Nanobody Swaps Against a DUF4170 Domain-Containing Protein

The target was a DUF4170 domain-containing protein from Acetobacteraceae, and the binder was a nanobody, a single antibody domain that reaches its target mainly through three loops, CDR1 to CDR3. The site posed a mixed chemical problem: greasy and aromatic side chains sat among acidic and basic ones, so a binder had to cover the first without mishandling the second. All structures and outcomes here were computed; nothing was measured. Numbering runs sequentially along each chain, not by an antibody scheme.

Target sequence: MNDPLASREIWVVWGGIFRDTSFTDLEAGTEELHGPFHSLADAEKVWLERMRRMVDIASHRLFVLRAVPAAGNTP

Starting nanobody: QVQLQESGGGLVQPGGSLRLSCAASGSVFSINIMGWYRQAPGKQRELVAAILSNGSTEYADSVKGRFTISRDNAKNTVYLQMNSLKPEDTAVYYCTATNIRRGIKYWGQGTQVTVSS

The predicted pose of the binder on its target:
Amino acid sequence: MNDPLASREIWVVWGGIFRDTSFTDLEAGTEELHGPFHSLADAEKVWLERMRRMVDIASHRLFVLRAVPAAGNTP
Amino acid sequence: QVQLQESGGGLVQPGGSLRLSCAASGSVFSINIMGWYRQAPGKQRELVAAILSNGSTEYADSVKGRFTISRDNAKNTVYLQMNSLKPEDTAVYYCTATNIRRGIKYWGQGTQVTVSS
Repeated sequence: MNDPLASREIWVVWGGIFRDTSFTDLEAGTEELHGPFHSLADAEKVWLERMRRMVDIASHRLFVLRAVPAAGNTP
Repeated sequence: QVQLQESGGGLVQPGGSLRLSCAASGSVFSINIMGWYRQAPGKQRELVAAILSNGSTEYADSVKGRFTISRDNAKNTVYLQMNSLKPEDTAVYYCTATNIRRGIKYWGQGTQVTVSS
């Protein structure tokens, strides 16, 4: 059976301004999500563009994340 | 942990050239993006150049055509070749390295570049 996502990359850039530099709790209203992107390079470009604008905010952090299909229950 | 060490700054006349180097050490296999920011007195820190994991490059508009970023992956070192330097390029230049999976950006101590006649 062909997996329609086997050859398709889906990337997102996610994060925001966190309440402090432990990066555990996002400040309300600051969450950002960018994507989908179909290559790591496209995600990295957007990550860089957002991070350069927020460079002086120490509690701002963004993550580049690869989306995967939900796990199957049967191997 | 990643440590960054910049070198190559100094005083140069307008129209001159400098080459900055930044060597990364420590957990270097986790680095995706390397780059340079600069900060002039009284100004916000700004991106100068970055090199992405696939080798593609990004530049601030103010340096395009004059500055070139390159990376030696075997040495975990990034370079900034700065040509046709202008007084407005005067700043402390900071190397950066990023682990995008953890969202962590590492910073060097900075190296001063002064363009003055």

On the target, Trp47, Leu48 and Val64 offered greasy surface, Glu44 carried negative charge, and Lys45, Arg52 and Arg61 carried positive charge. In the starting model, the binder's Ile33, Thr98 and Ile100 lay against target Trp47, while binder Ser53 hydrogen-bonded to target Glu44. Binder Ile100 and Gly103 made backbone hydrogen bonds to target Val64 and Arg61. Each trial below was compared with the running best, at first the starting design, and replaced it only by scoring above it.

1. Trial 1 combined two CDR2 swaps, L52E + E58Q. The pair scored far below the running best. Binder Leu52 had rested on target Glu44, and binder Glu58 on target Leu48; the variant's model was too uncertain to show what replaced those contacts. A second acid near Glu44 may have been repelled, though the two swaps were not separated.

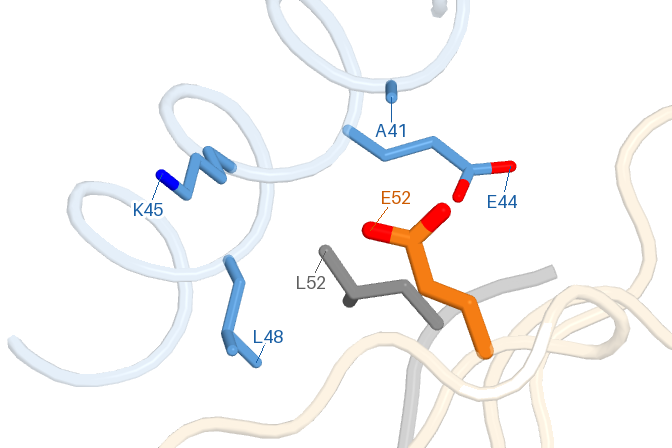
L52E, laid onto the earlier pose, near target Glu44 and Lys45; old side chain gray, new one orange, target residues blue. These views use one predicted model apiece and draw its polar contacts as dashes; the text counts only contacts that most of the models share.

2. Trial 2 joined I33L + A50M + L52N + G103R. The predicted effect was strongly negative. In the running best, binder Ile33 touched target Glu44 and Trp47, Ala50 touched Leu48, and Gly103 used its backbone to hydrogen-bond to Arg61. No reliable new placement emerged. Bulky, positive Arg103 beside target Arg61 is one plausible cause among four swaps.

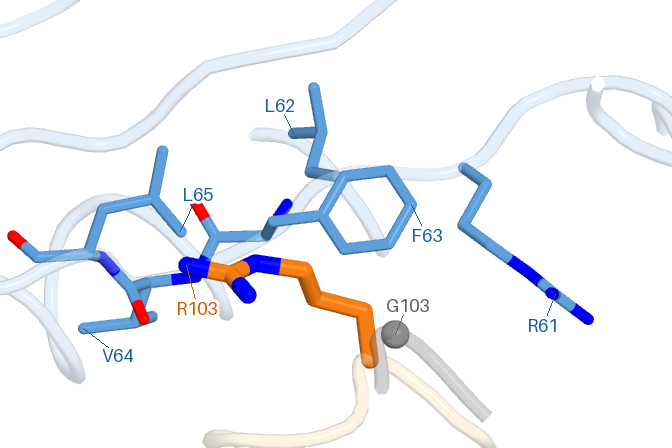
G103R, laid onto the earlier pose, near target Arg61 and Phe63.

3. Trial 3 paired S53R in CDR2 with I104V in CDR3. This variant was predicted to bind far more weakly. Binder Ser53 had met target Glu44 through both backbone and side chain, whereas Ile104 only grazed target Arg61. The new contacts could not be read with confidence. Arginine's charge suits Glu44, so its size may have been the difficulty.

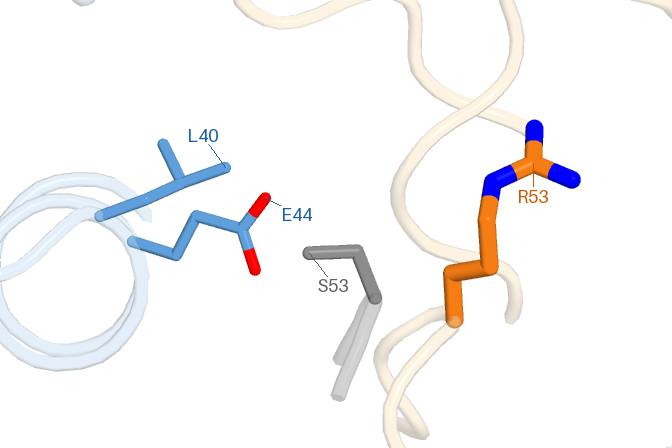
S53R, laid onto the earlier pose, near target Leu40 and Glu44.

4. Trial 4 made four swaps: A50N + N54D + T98G + I100G. It scored level with the running best, which therefore stayed unchanged. Gly98 lost the contact with target Trp47, and Gly100 lost the side-chain contacts with Glu44, Trp47 and Val64 but kept its backbone pairing with Val64. Asn50 still touched Leu48. Elsewhere, binder Ile33 gained Leu48 while Tyr37 lost Val55, so gains may have offset losses.

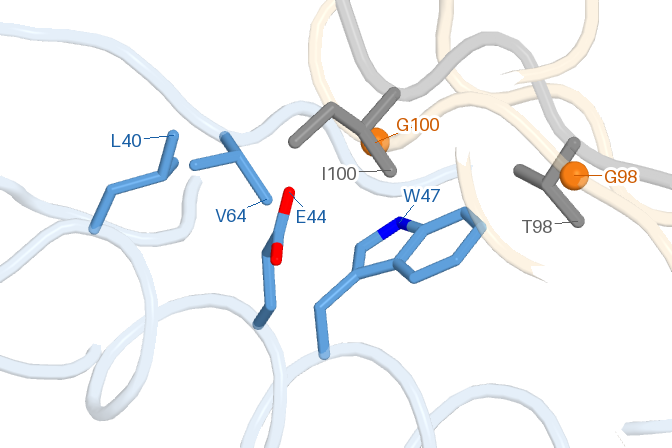
T98G and I100G near target Glu44, Trp47 and Val64.

5. Trial 5 tested E58D + I104R. It scored far below the running best. Binder Glu58 had lain against target Leu48, and Ile104 had brushed Arg61; neither replacement settled into a dependable position. Placing Arg104 near the like-charged Arg61 may have hurt, but the shorter acid at 58 could also have contributed.

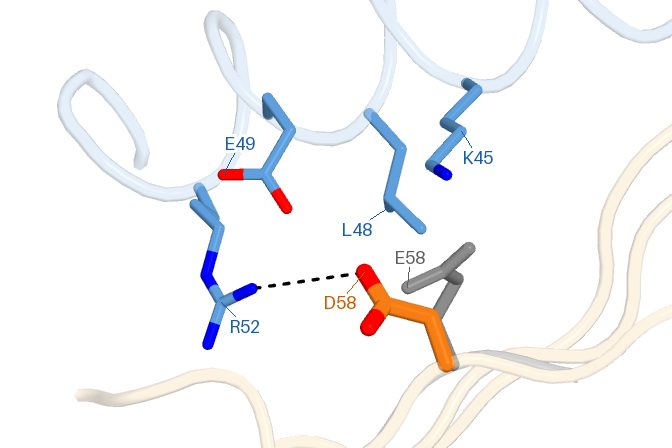
E58D near target Lys45, Leu48 and Arg52.

6. Trial 6 brought together L52N + T98I + R101M + I104G. Its predicted effect was negative by a wide margin. Before the swaps, binder Leu52 touched target Glu44, Thr98 touched Trp47, and Arg101 and Ile104 made only marginal contacts. With no trustworthy model of the variant and four changes at once, the contacts did not explain the loss.

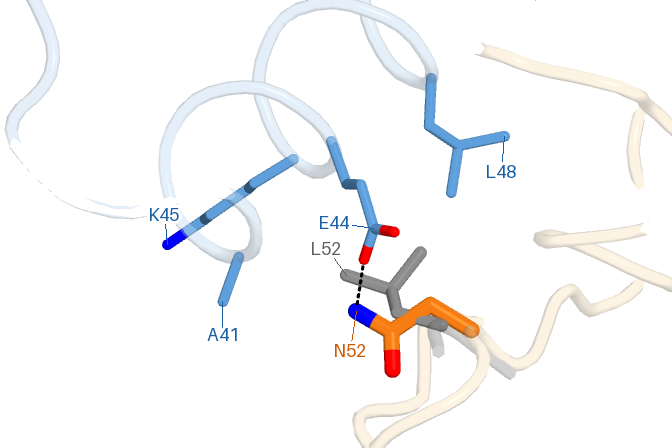
L52N near target Glu44, Lys45 and Leu48.

7. Trial 7 consisted of E58M + T98R. The variant was predicted to bind much more weakly than the running best. Binder Thr98 had been a small neighbor of target Trp47, and Glu58 had rested on Leu48. The replacements' contacts remained unclear. Arginine is far larger than threonine, so crowding at 98 is a reasonable suspicion.

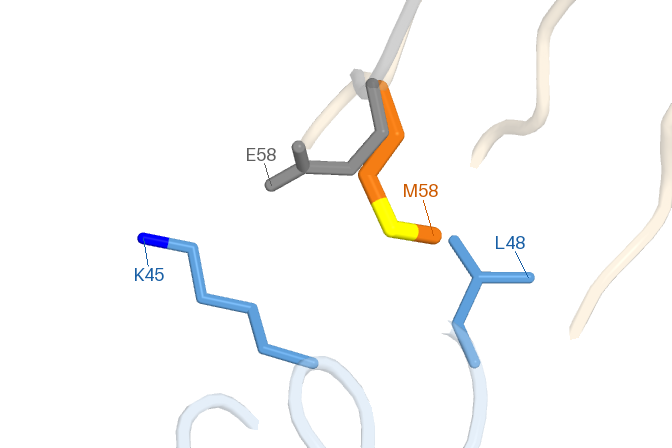
E58M, laid onto the earlier pose, near target Lys45 and Leu48.

8. Trial 8 changed all three loops with N32K + L52K + R102Y + G103D. It fell far below the running best in score. Lys32 and Lys52 were introduced near target Glu44, and Asp103 near target Arg61, all pairings of opposite charge. Simple charge matching therefore did not account for the result, and the uncertain model offered no other explanation.

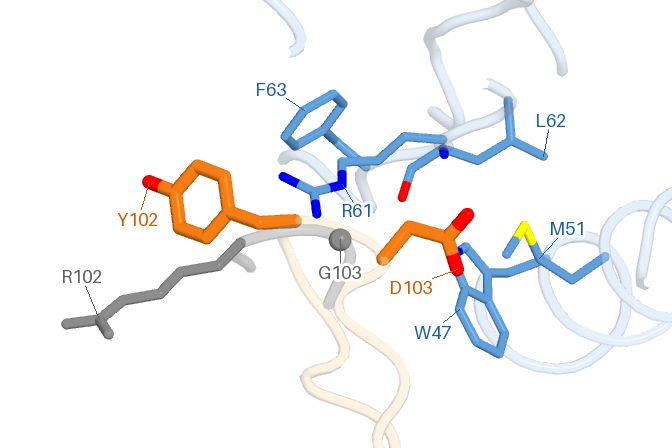
R102Y and G103D, laid onto the earlier pose, near target Arg61 and Phe63.

9. Trial 9 placed two aromatic residues, L52F + G103Y. A large negative effect was predicted. Binder Leu52 had touched target Glu44, and Gly103 had supplied a backbone hydrogen bond to Arg61; neither contact could be traced reliably afterward. The bulk of tyrosine where there had been no side chain may have disturbed the fit.

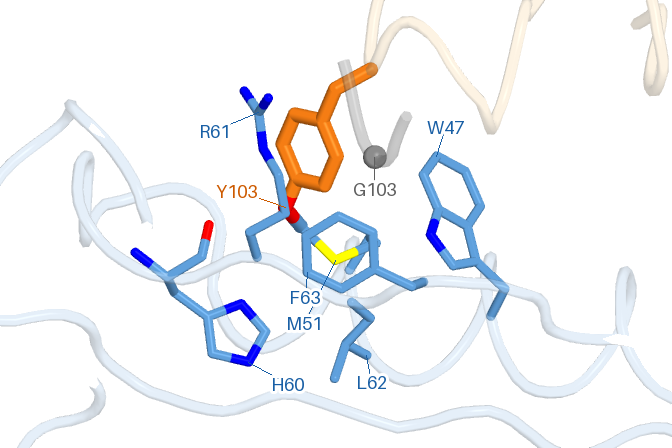
G103Y near target Trp47, Arg61 and Phe63.

10. Trial 10 used A50F + G103M. Again the score landed far below the running best. Binder Ala50 had made a small contact with target Leu48, and Gly103 had paired through its backbone with Arg61. Both swaps added considerable size, which may have been too much for this close-fitting surface, although the model gave no firm new contacts.

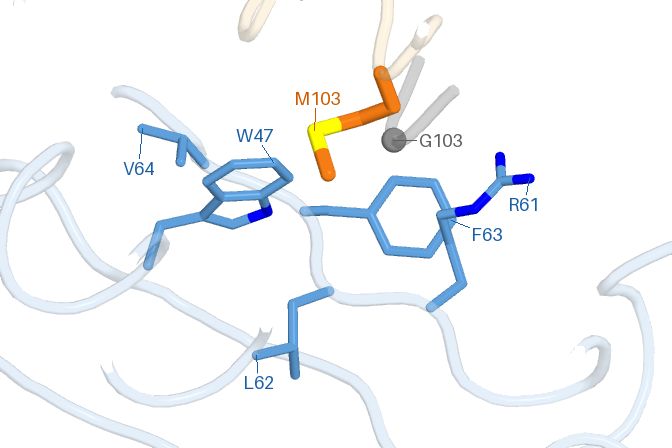
G103M near target Arg61, Phe63 and Val64.

11. Trial 11 coupled I33H in CDR1 with S53N in CDR2. The design was predicted to bind far more weakly. Binder Ile33 had covered parts of target Glu44 and Trp47, and Ser53 had hydrogen-bonded to Glu44. What followed could not be resolved. Histidine is more polar than isoleucine and may have suited Trp47 less well, but S53N was not tested alone.

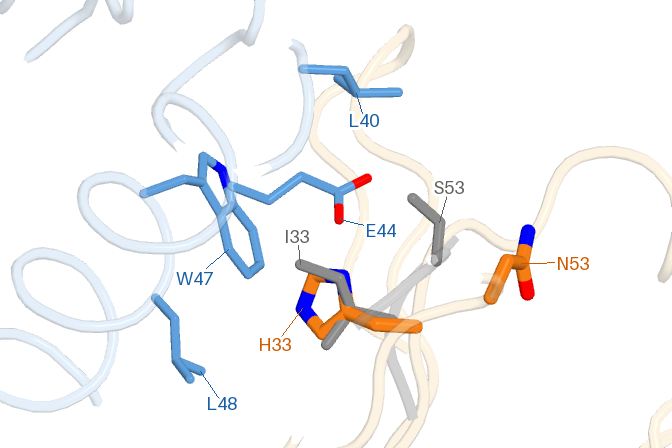
I33H and S53N, laid onto the earlier pose, near target Glu44 and Trp47.

12. Trial 12 was a single swap, T98S. It scored above the running best and replaced it. Binder Ser98 kept the contact with target Trp47 that Thr98 had made. Serine is one methyl group smaller, but the unchanged contact did not explain the gain.

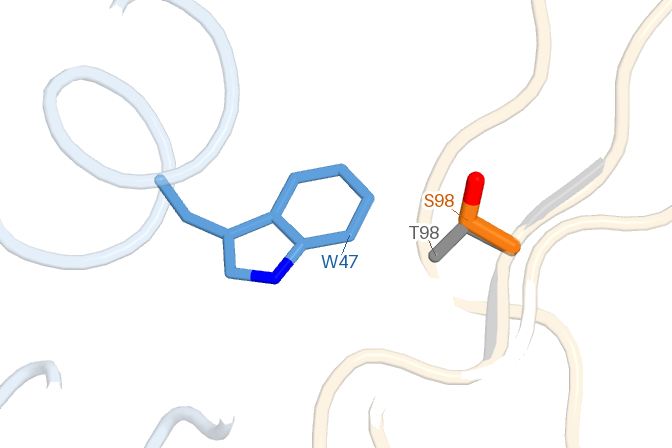
T98S beside target Trp47.

13. Trial 13 put L52I + I100W onto the new running best. The pair scored far below it. Binder Leu52 now only skimmed target Glu44, Lys45 and Leu48, while Ile100 touched Glu44, Trp47 and Val64 and paired with Val64 through its backbone. No dependable variant contacts were available. Tryptophan's much greater size may have been hard to accommodate at 100.

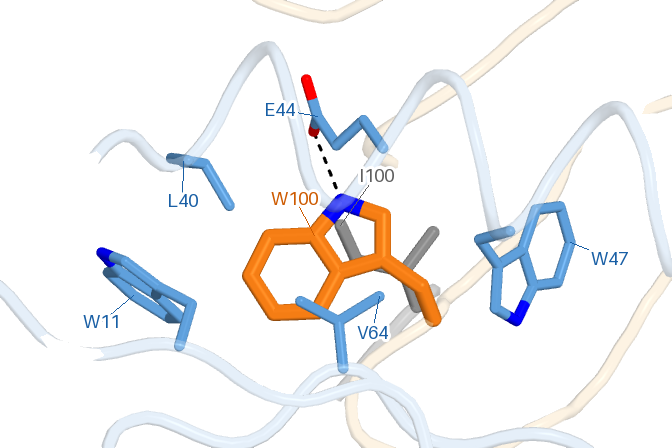
I100W near target Glu44, Trp47 and Val64.

14. Trial 14 linked F29S in CDR1 with I100V in CDR3. Together they were predicted to bind more tightly, and both were carried forward. Val100 gave up target Glu44 but kept Trp47, Val64 and the backbone pairing. Residue 29 had no steady target contact before or after. Binder Asn32 gained a hydrogen bond to Glu44, and Asn54 gained contact with Ala41. The slightly smaller valine may have fitted better, but F29S was never separated from it.

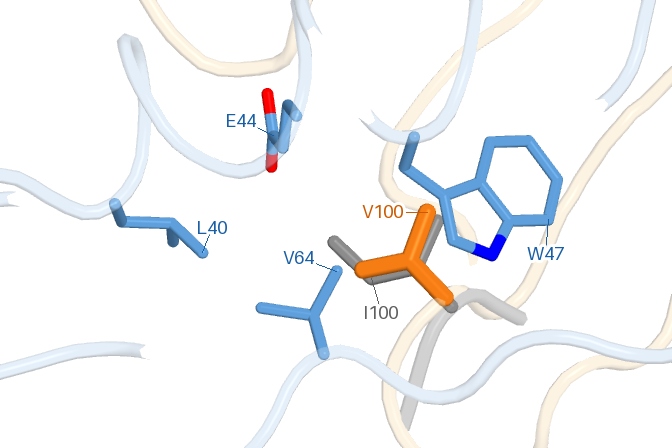
I100V near target Glu44, Trp47 and Val64.

15. Trial 15 joined V28T + N99D + R101F + K105I. The predicted effect was positive, and all four swaps entered the running best. Arg101 had touched only target Trp11; Phe101 also reached Leu40 and Val64. Lys105 had made slight contacts, whereas Ile105 lay against Trp47 and Met51. These greasier side chains plausibly suited their neighbors, even though Asn32 lost its hydrogen bond to Glu44. Residues 28 and 99 had no steady target contact.

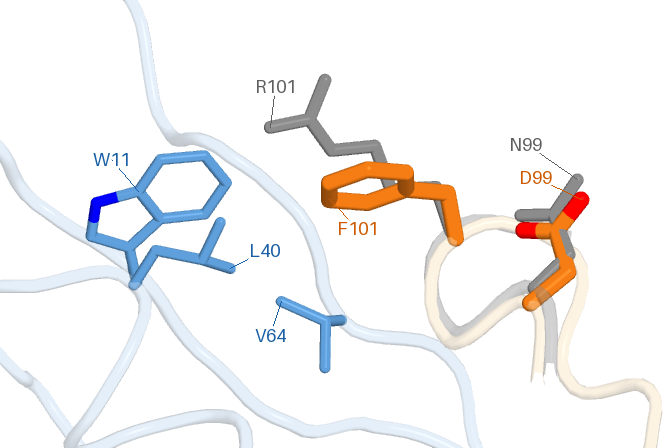
N99D and R101F near target Trp11, Leu40 and Val64.

16. Trial 16 tried N32Y + S98F. It scored far below the running best. Binder Asn32 had only lightly met target Leu40 and Glu44, while Ser98 rested on Trp47. The new arrangement was unreliable. Phenylalanine's added bulk at 98 may have outweighed any aromatic match with Trp47, though N32Y remained a second possible cause.

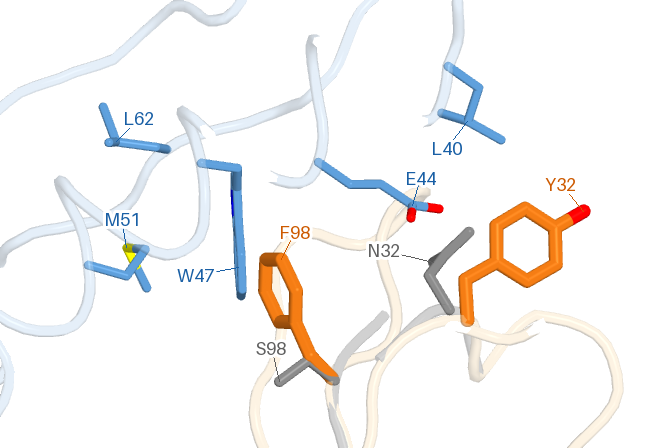
N32Y and S98F, laid onto the earlier pose, near target Glu44 and Trp47.

17. Trial 17 was S53G alone. Its score was essentially the same, so Ser53 stayed in the running best. Gly53 retained the backbone hydrogen bond to target Glu44 but lost the side-chain one, while binder Leu52 gained contact with Glu44. That gain may have compensated for the missing hydroxyl group.

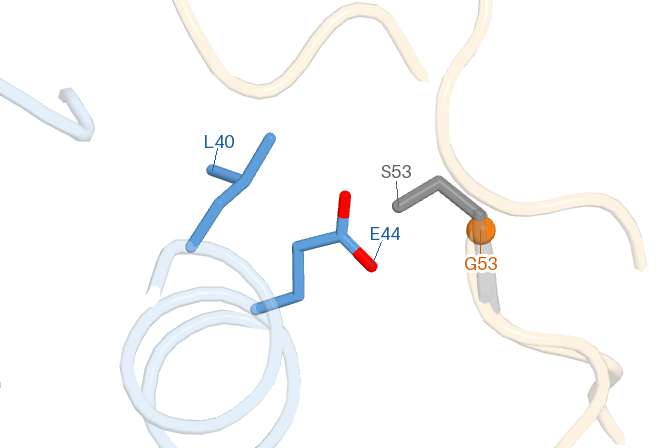
S53G near target Leu40 and Glu44.

18. Trial 18 combined L52F + V100E. The variant scored below the running best, which stayed as it was. Phe52 touched target Glu44, Lys45 and Leu48, more than Leu52 had. Glu100 kept Trp47, Val64 and the backbone pairing, but brought its negative charge close to Glu44. That repulsion probably contributed, as may the contacts lost by binder Asn54 and Glu58.

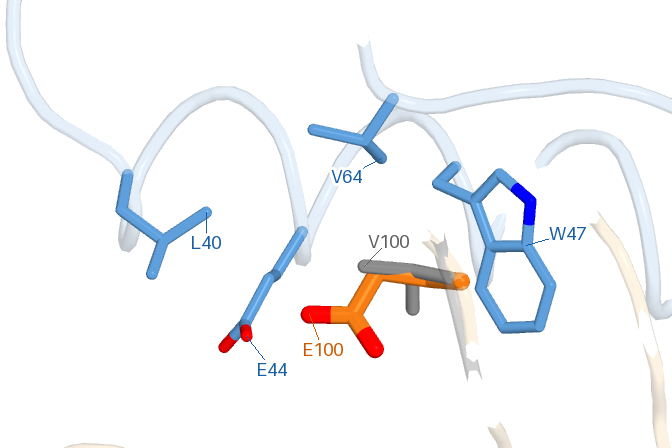
V100E near target Glu44, Trp47 and Val64.

The overall best was the design from trial 15, carrying V28T + F29S + T98S + N99D + I100V + R101F + K105I. It scored far above the start.

Final nanobody: QVQLQESGGGLVQPGGSLRLSCAASGSTSSINIMGWYRQAPGKQRELVAAILSNGSTEYADSVKGRFTISRDNAKNTVYLQMNSLKPEDTAVYYCTASDVFRGIIYWGQGTQVTVSS

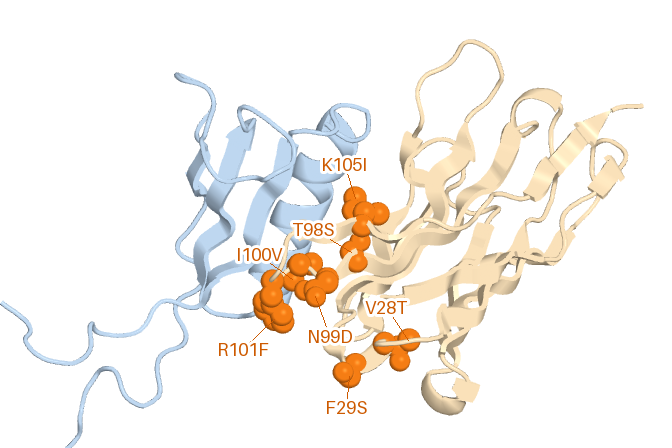
The final complex, with target pale blue, binder pale orange, and the changed side chains as orange spheres.

What This Target Wants from a Binder

The predictions favor a compact CDR3 against the target's greasy surface. At binder position 98, serine beat threonine in a clean comparison, while isoleucine, arginine and phenylalanine appeared only in losing combinations. At 100, a modest greasy residue such as valine is favored beside Trp47 and Val64; tryptophan and glutamate came with losses, and an acid there sits close to target Glu44. Phenylalanine at 101 and isoleucine at 105 gave greasy contact around Trp11, Leu40, Val64, Trp47 and Met51, but their separate contributions are unknown.

Glycine at 103 is the cautious choice, since its backbone meets Arg61 and four different larger residues all featured in losing sets. In CDR2, the backbone at 53 pairs with Glu44, and serine or glycine scored alike. Leucine at 52 and glutamate at 58 are best kept: every set that changed either one lost, though none isolated the swap. In the final model, Glu58 also formed a salt bridge with target Lys45. Isoleucine at 33 likewise remains the safer default against Trp47.

The broad advice is to match greasy with greasy, keep side chains small where the fit is close, and avoid like charges near Glu44. More contacts, or opposite charges alone, did not guarantee a better predicted result.